Minibinder replacements against bacterial methionyl-tRNA formyltransferase

The binder covers a patch of bacterial methionyl-tRNA formyltransferase made up of an arginine-bearing helix, the loop after it with its prolines and tryptophan, and a nearby aspartate. The binder has 64 residues, with three helices following an N-terminal loop. All structures and binding effects described here come from computation and are not experimental results.

Target sequence: MQPDTGVTYAPRLTSEDGRIDWTQNATTIDRQIRALTPWPGTFTTLEDGTVIKIGGGIPLPGNPIAQQPGTVVDDQLTVACATGCIRLTRLQRPGRGMMEADAFLRGQPLPVGTCLGSPAPDSTP

Starting binder: NNPTMDLEDMSEEELEELEELFENPESFEEDMRQLIKDAPSEKSRERYEEYFEMWKEKREEYLQ

The predicted pose of the binder on its target:
């Protein structure tokens, strides 16, 4: 709570606007990343709540069998979407610079089966 | 908490990229119009519209 009594803001961009919703198709997610990069940025979260900024991706056709949206499906950071997959190519941890996915994975492993964007904010029935 | 909205934290390369978009806005504007058109809810559409307005304000500041 702000000490100045919970001021109601006029409509403004919030951090939620940059959150990637993995239940969209890969093409839409790619467009979102492109349109919001570099400013204000797009992001997802790890299970522990760590925010990861996403600076680039490559949409790929097809879905891996039986994978929930947001699941890492290979060792190159390909993430299942509702339709298609997107291979994340540039990522940034808090306090660090944007880096290529292979460099990112050496410092922050994200093995096959990792669920990104979980827990989602109350949005999935 | 606002994890990714800070212009102040942008690298020199990111600022140059944004400035190129400000000078050549057509692809960005097309992407935004498509995101607004395909927004899955009225709330999402309004958020994209507000972002587009803020982006245009920042562009005007850049062009001054």
């Amino acid at each position: 709570m702000q000490p100045d009594t919970g001021v109601t803001y006029a409509p403004r961009l919030t951090s939620e606007d940059g959150r990637i919703d993995w239940t969209q198709n890969a093409t839409t997610i790619d467009r979102q990343i492109r349109a919001l990069t570099p400013w204000p940025g797009t992001f997802t979260t790890l299970e522990d709540g760590t925010v990861i900024k996403i600076g680039g991706g490559i949409p790929l056709p097809g879905n891996p069998i039986a994978q929930q949206p947001g699941t890492v499906v290979d060792d190159q950071l390909t993430v299942a979407c509702a339709t298609g997959c997107i291979r994340l190519t540039r990522l940034q941890r808090p306090g660090r610079g944007m880096m290529e996915a292979d460099a990112f994975l050496r410092g922050q492993p994200l093995p096959v089966g990792t669920c990104l964007g979980s827990p989602a904010p109350d949005s999935t029935p | 908490n606002n994890p990714t909205m800070d212009l102040e934290d942008m690298s020199e390369e990111e600022l140059e990229e944004l400035e190129e978009l400000f000078e050549n806005p057509e692809s960005f504007e097309e992407d935004m119009r498509q995101l607004i058109k395909d927004a899955p809810s009225e709330k999402s559409r309004e958020r994209y519209e507000e972002y587009f307005e803020m982006w245009k304000e920042k562009r005007e500041e850049y062009l001054q």

Each mutant is built on and compared with the template, meaning the best design up to that point. Replacements always refer to binder positions.

Mutant 1. N2L, in the N-terminal loop, ranks higher than the starting binder. Asn2 only grazes the target's Ser15, whereas leucine rests against Ser15 and Phe43, probably covering some nonpolar surface. The binder's Glu14 also gains a salt bridge to target Lys53. This mutant becomes the template.

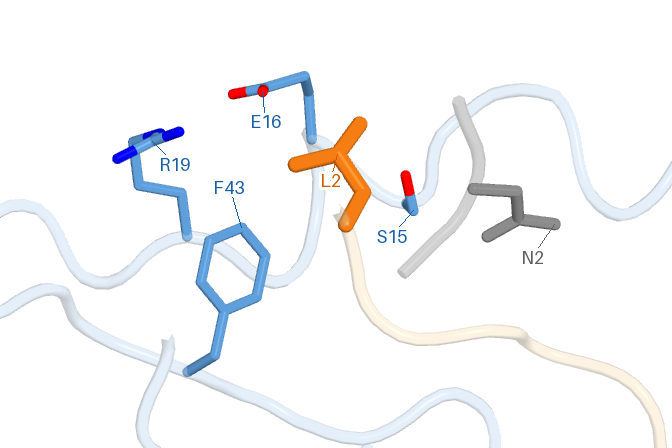
N2L near Ser15 and Phe43, with the old binder overlaid on the new pose; close-ups show old side chains in gray, new ones in orange and target residues in blue. In every panel, a dashed line is a polar contact in that particular model; the description keeps to bonds found in a majority of the models.

Mutant 2. M54E, in helix 3, is predicted to be harmless but brings no gain. Methionine lies against the target's Pro11, and glutamate lies against Trp39 instead, apparently an even trade. The template stays.

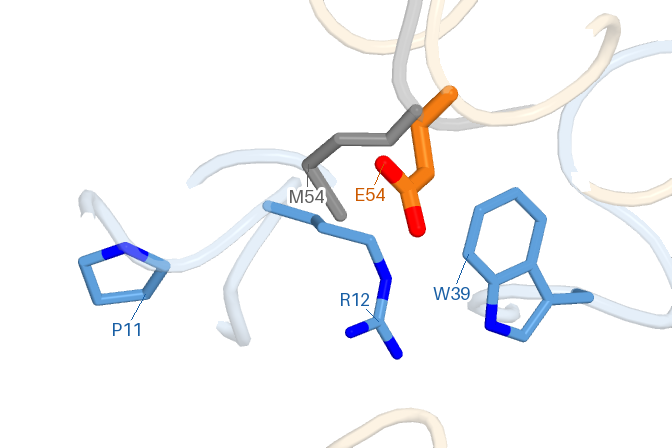
M54E with target Pro11, Arg12 and Trp39.

Mutant 3. L21K in helix 1 and M54Q in helix 3 are together predicted to be helpful. Leu21 hardly reaches the target's Thr37 and Pro38, but lysine hydrogen-bonds to the backbone of Arg34, Ala35 and Thr37. Carbonyls exposed at the end of a helix make good partners for its positive charge. Gln54 gives up target Pro11 and just brushes Trp39, and the binder's Glu14 loses its salt bridge. Lysine looks the likelier contributor, though this pair cannot establish that. Both replacements enter the template.

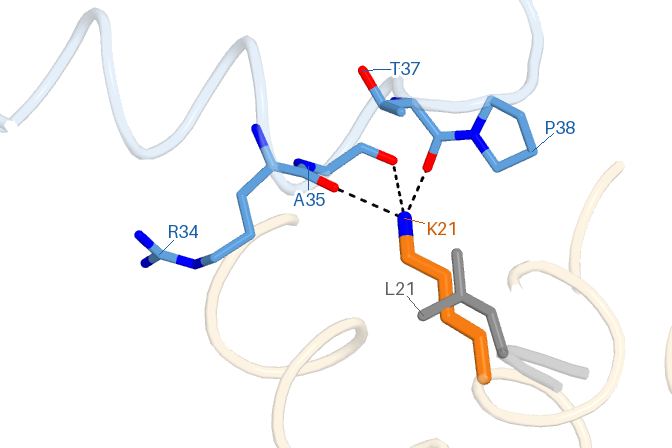
L21K with target Arg34, Ala35, Thr37 and Pro38.

Mutant 4. With E14R in helix 1 and R47M in helix 3, the design ranks lower. Arg14 keeps the contact with the target's Pro38 and adds a hydrogen bond to its backbone. Met47 touches target Leu13 and Asp17 but cannot form arginine's salt bridge to Asp17, a loss that may outweigh the new bond.

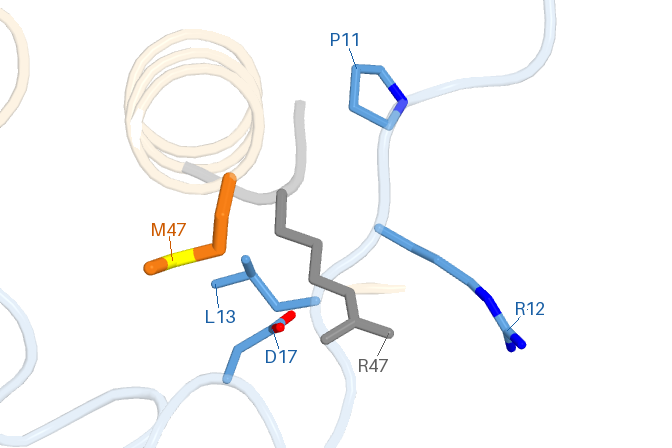
R47M with target Leu13 and Asp17.

Mutant 5. Pairing D31E in helix 2 with E46M in helix 3 is predicted to be harmful. Glu31 retains the aspartate's salt bridges to the target's Arg31 and Arg34, and position 46 has no lasting target contact in either form. The contacts do not explain the drop.

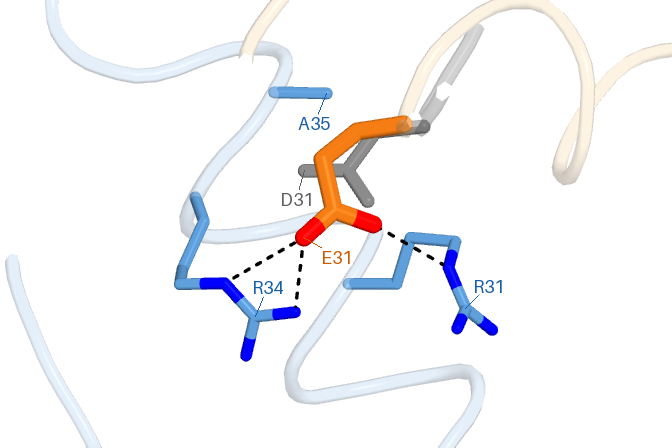
D31E with target Arg31, Arg34 and Ala35.

Mutant 6. D31L and Q34W, both in helix 2, rank far lower. In the template, both positions touch the target's Arg31, and binder Asp31 pairs with Arg31 and Arg34. The mutant cannot be placed reliably, so its contacts are unknown. Removing an acid and adding nonpolar bulk beside two arginines is a plausible cause.

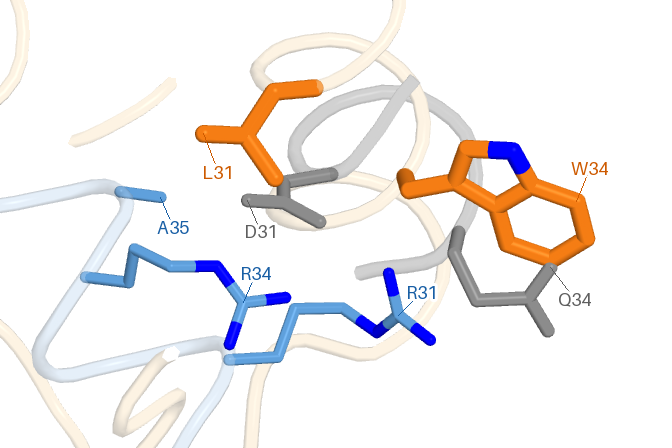
D31L and Q34W overlaid on the template's pose, near target Arg31 and Arg34.

Mutant 7. M10K, in the N-terminal loop, combined with D31E ranks below the template. Met10 sits against the target's Pro38. Lysine touches Trp39 and hydrogen-bonds to the backbone of Pro38 and Pro40, but comes close to the like charge of target Lys53. Glu31 again keeps both salt bridges. Repulsion or the longer acid could be responsible, and neither is tested alone.

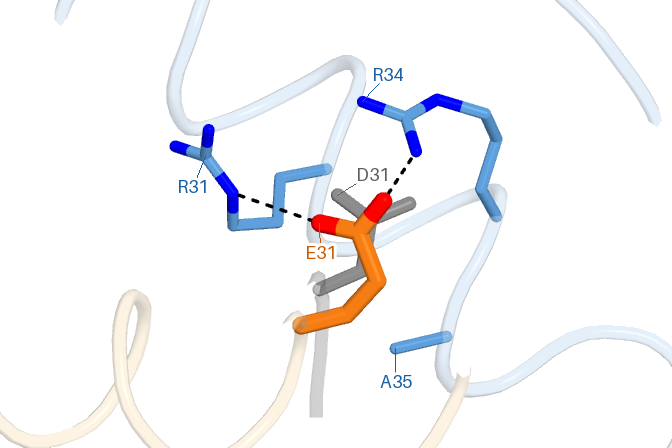
D31E with target Arg31, Arg34 and Ala35.

Mutant 8. P3A in the N-terminal loop and Y51A in helix 3 leave the ranking about level. Pro3 only skims the target, and Ala3 has no stable contact. Tyr51 hydrogen-bonds to the backbone of target Ala35 and Trp39 and nestles against Leu36, Trp39 and Pro40, whereas alanine touches only Leu13. The contacts give no clear reason why losing so much costs so little. The template is kept.

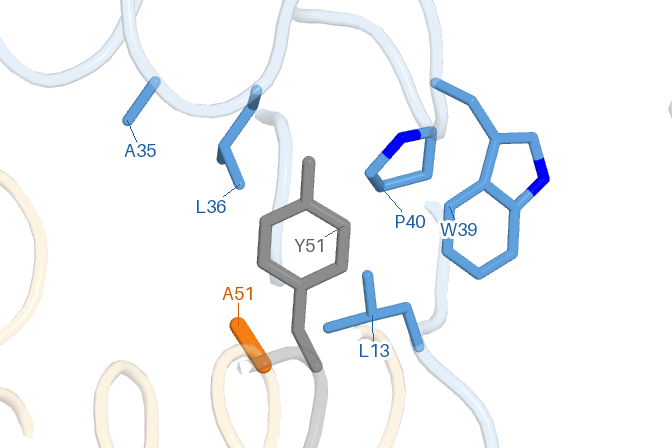
Y51A with target Leu13, Ala35, Leu36, Trp39 and Pro40.

Mutant 9. Q34E, in helix 2, is predicted to be harmless. Glutamine and glutamate both lean on the target's Arg31, and the added charge forms no salt bridge, which may be why nothing is gained. It is not carried forward.

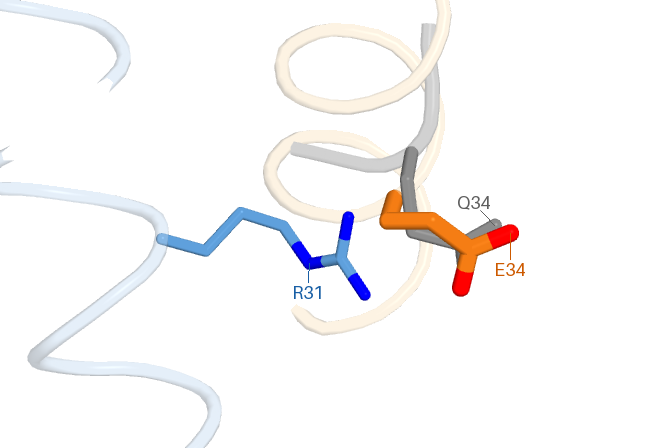
Q34E with target Arg31.

Mutant 10. K21V together with R47D is predicted to be very harmful. Valine in helix 1 loses lysine's backbone hydrogen bonds, while Asp47 in helix 3 turns a salt bridge with the target's Asp17 into a meeting of like charges. The binder shifts: its Glu17 and Leu18 leave target Pro38, and its Tyr48 reaches Asp17. Both replacements probably contribute.

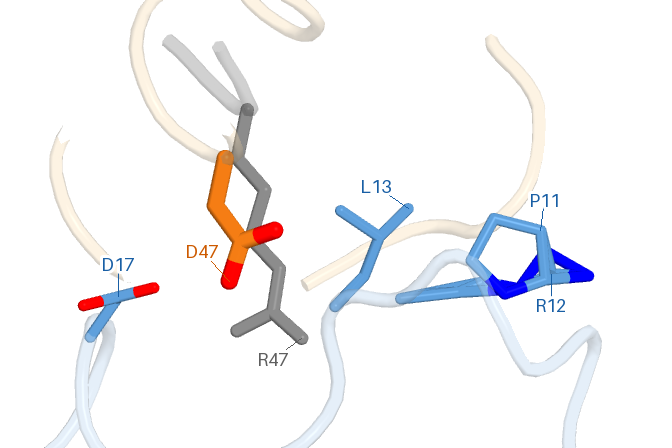
R47D with target Leu13 and Asp17.

Mutant 11. The ranking hardly moves with T4A in the N-terminal loop and E13K in helix 1. Ala4 loses a faint contact with the target's Trp39. Position 13, previously just within reach of target Arg90, now puts a positive charge near it. Both contacts seem peripheral, and the template stays.

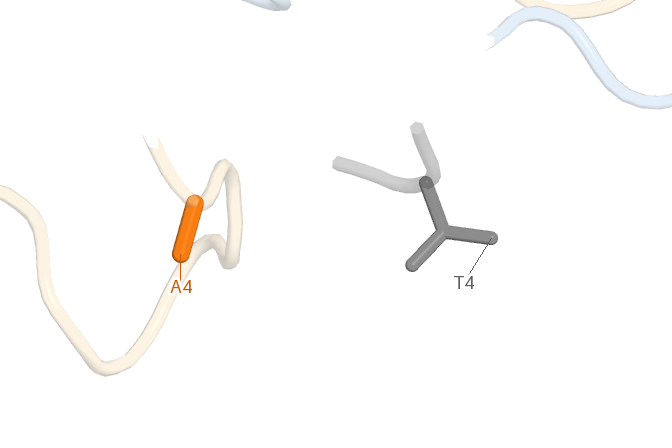
T4A with the old binder overlaid on the new pose and no target residue close enough to draw.

Mutant 12. T4Y with D31W ranks far lower. Thr4 has only a marginal contact with the target's Trp39, while binder Asp31 holds salt bridges to two arginines. No dependable pose emerges for the mutant. As in mutant 6, losing that acid is the leading suspect.

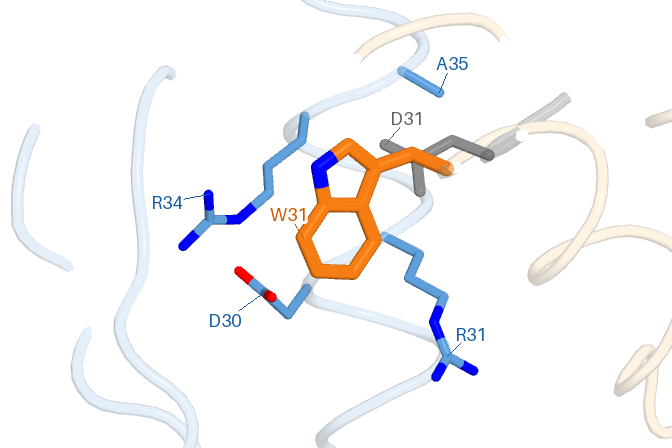
D31W with target Asp30, Arg31, Arg34 and Ala35.

Mutant 13. N1H, at the N-terminus, plus K21E is predicted to be harmful. Neither residue at position 1 holds a target contact. Glu21 cannot donate hydrogen bonds to carbonyls and merely brushes the target's Arg34 and Thr37, which is the likelier cause. The binder's Glu17 also leaves Pro38, although its Gln54 settles against Trp39.

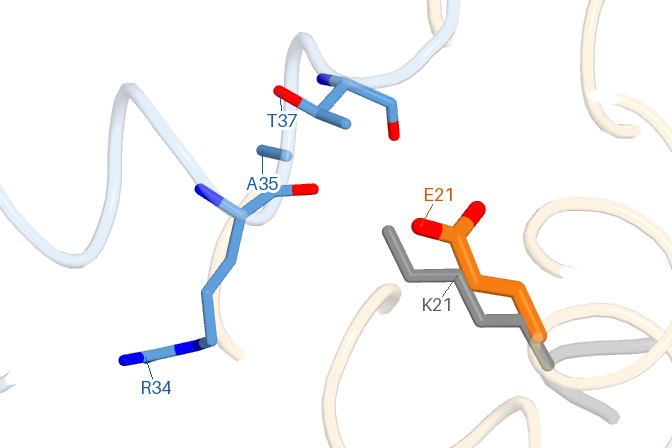
K21E with target Arg34, Ala35 and Thr37.

Mutant 14. E13F in helix 1 and L35Y in helix 2 rank far below the template. Phe13 makes fuller contact with the target's Arg90 than glutamate does, Tyr35 adds target Ala35 to leucine's contacts with Arg31 and Gln32, and binder Tyr48 reaches Asp17. However, binder Lys21 loses its bond to Ala35, and binder Asp31 no longer lies snugly against Arg31. The added bulk may unsettle these neighbouring interactions.

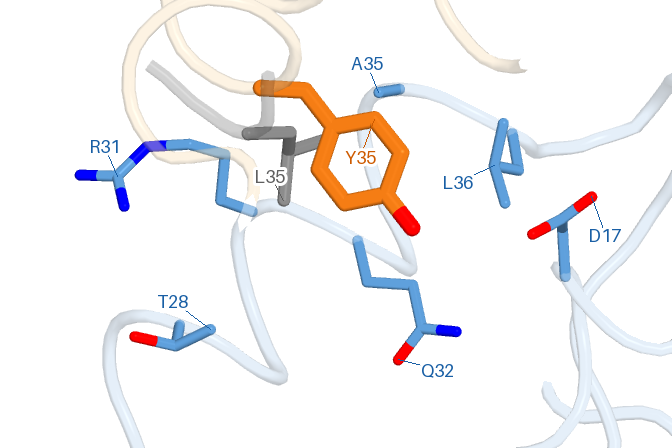
L35Y with target Arg31, Gln32 and Ala35.

Mutant 15. E14D with D31Y is predicted to be strongly harmful. The first shortens a helix 1 side chain that touches the target's Pro38, and the second removes the acid paired with Arg31 and Arg34. The mutant's placement is too uncertain to read contacts from. It resembles mutants 6 and 12, which also lose this acid alongside another change.

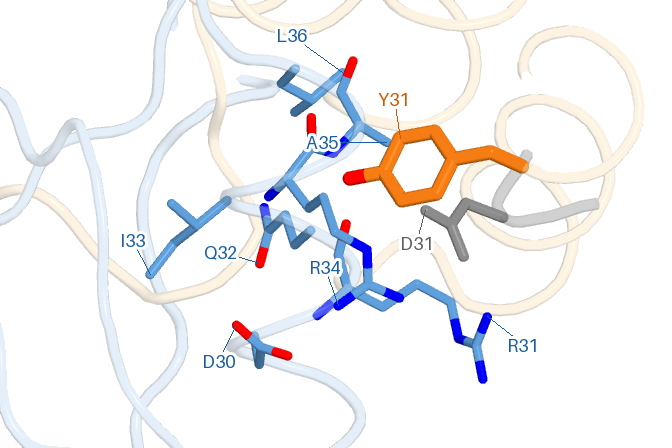
D31Y overlaid on the template's pose, near target Arg31, Arg34 and Ala35.

Mutant 16. K21A, on its own, ranks lower. Alanine has no stable target contact, so the hydrogen bonds to the backbone of Arg34, Ala35 and Thr37 disappear. This isolates the lysine's value and agrees with the valine and glutamate mutants.

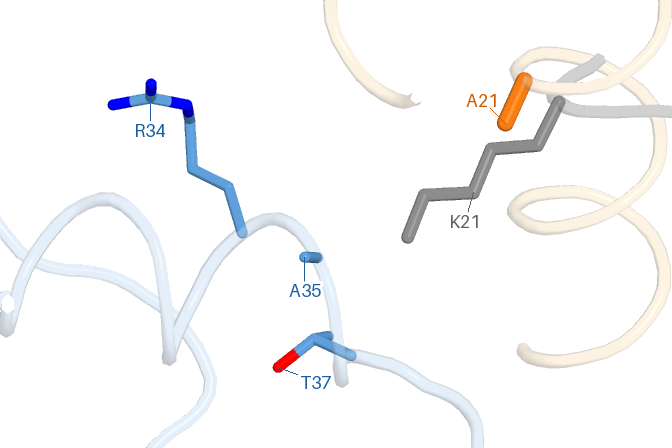
K21A with target Arg34, Ala35 and Thr37.

Mutant 17. E17R in helix 1 with F28H in helix 2 ranks far higher. Arg17 has less contact with the target's Pro38 than glutamate does, and His28 rests on Ala35 as phenylalanine does. The larger change is a shift in pose. Binder Leu35 reaches target Ala35, and binder Tyr51 touches and hydrogen-bonds to Asp17 while giving up its bond to the Trp39 backbone. Binder Met10 leaves Pro38. The gain may come from this reseating, but cannot be assigned to either replacement. Both are kept.

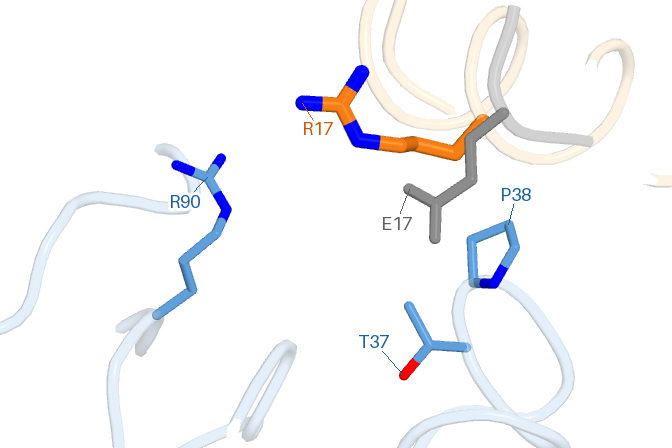
E17R with target Thr37, Pro38 and Arg90.

The best design overall is mutant 17, carrying N2L, E17R, L21K, F28H and M54Q. It ranks far above the starting binder, and its interface is predicted with confidence.

Final binder: NLPTMDLEDMSEEELERLEEKFENPESHEEDMRQLIKDAPSEKSRERYEEYFEQWKEKREEYLQ

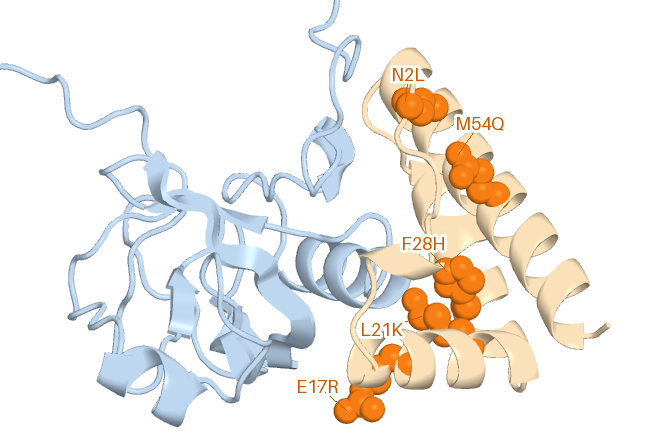
The final complex, with the target in pale blue, the binder in pale orange and the side chains that differ from the start as orange spheres.

The predictions favor three charged anchors on the binder: Lys21 donating hydrogen bonds to the backbone at the end of the target helix, Asp31 facing target Arg31 and Arg34, and Arg47 facing target Asp17. Only the lysine is tested in isolation.

Around these anchors, the preferred design has Leu35 against the target helix, Arg17 and His28 as a pair, and Met5, Met10 and Leu18 covering target Pro38 and Trp39. Its Glu13 and Glu14 pair with target Arg90 and Lys53, although position 13 tolerates a charge reversal in an earlier template. Leu2 helps when introduced but is not among the final contacts. Tyr51 contacts the target extensively, yet appears dispensable before the pose shifts, and position 54 accepts polar side chains.

The predictions argue against nonpolar or aromatic residues at position 31, and even glutamate appears there only in lower-ranking mutants. They also disfavor small or acidic residues at 21, loss of the positive charge at 47, and aromatic bulk at 13 and 35 together.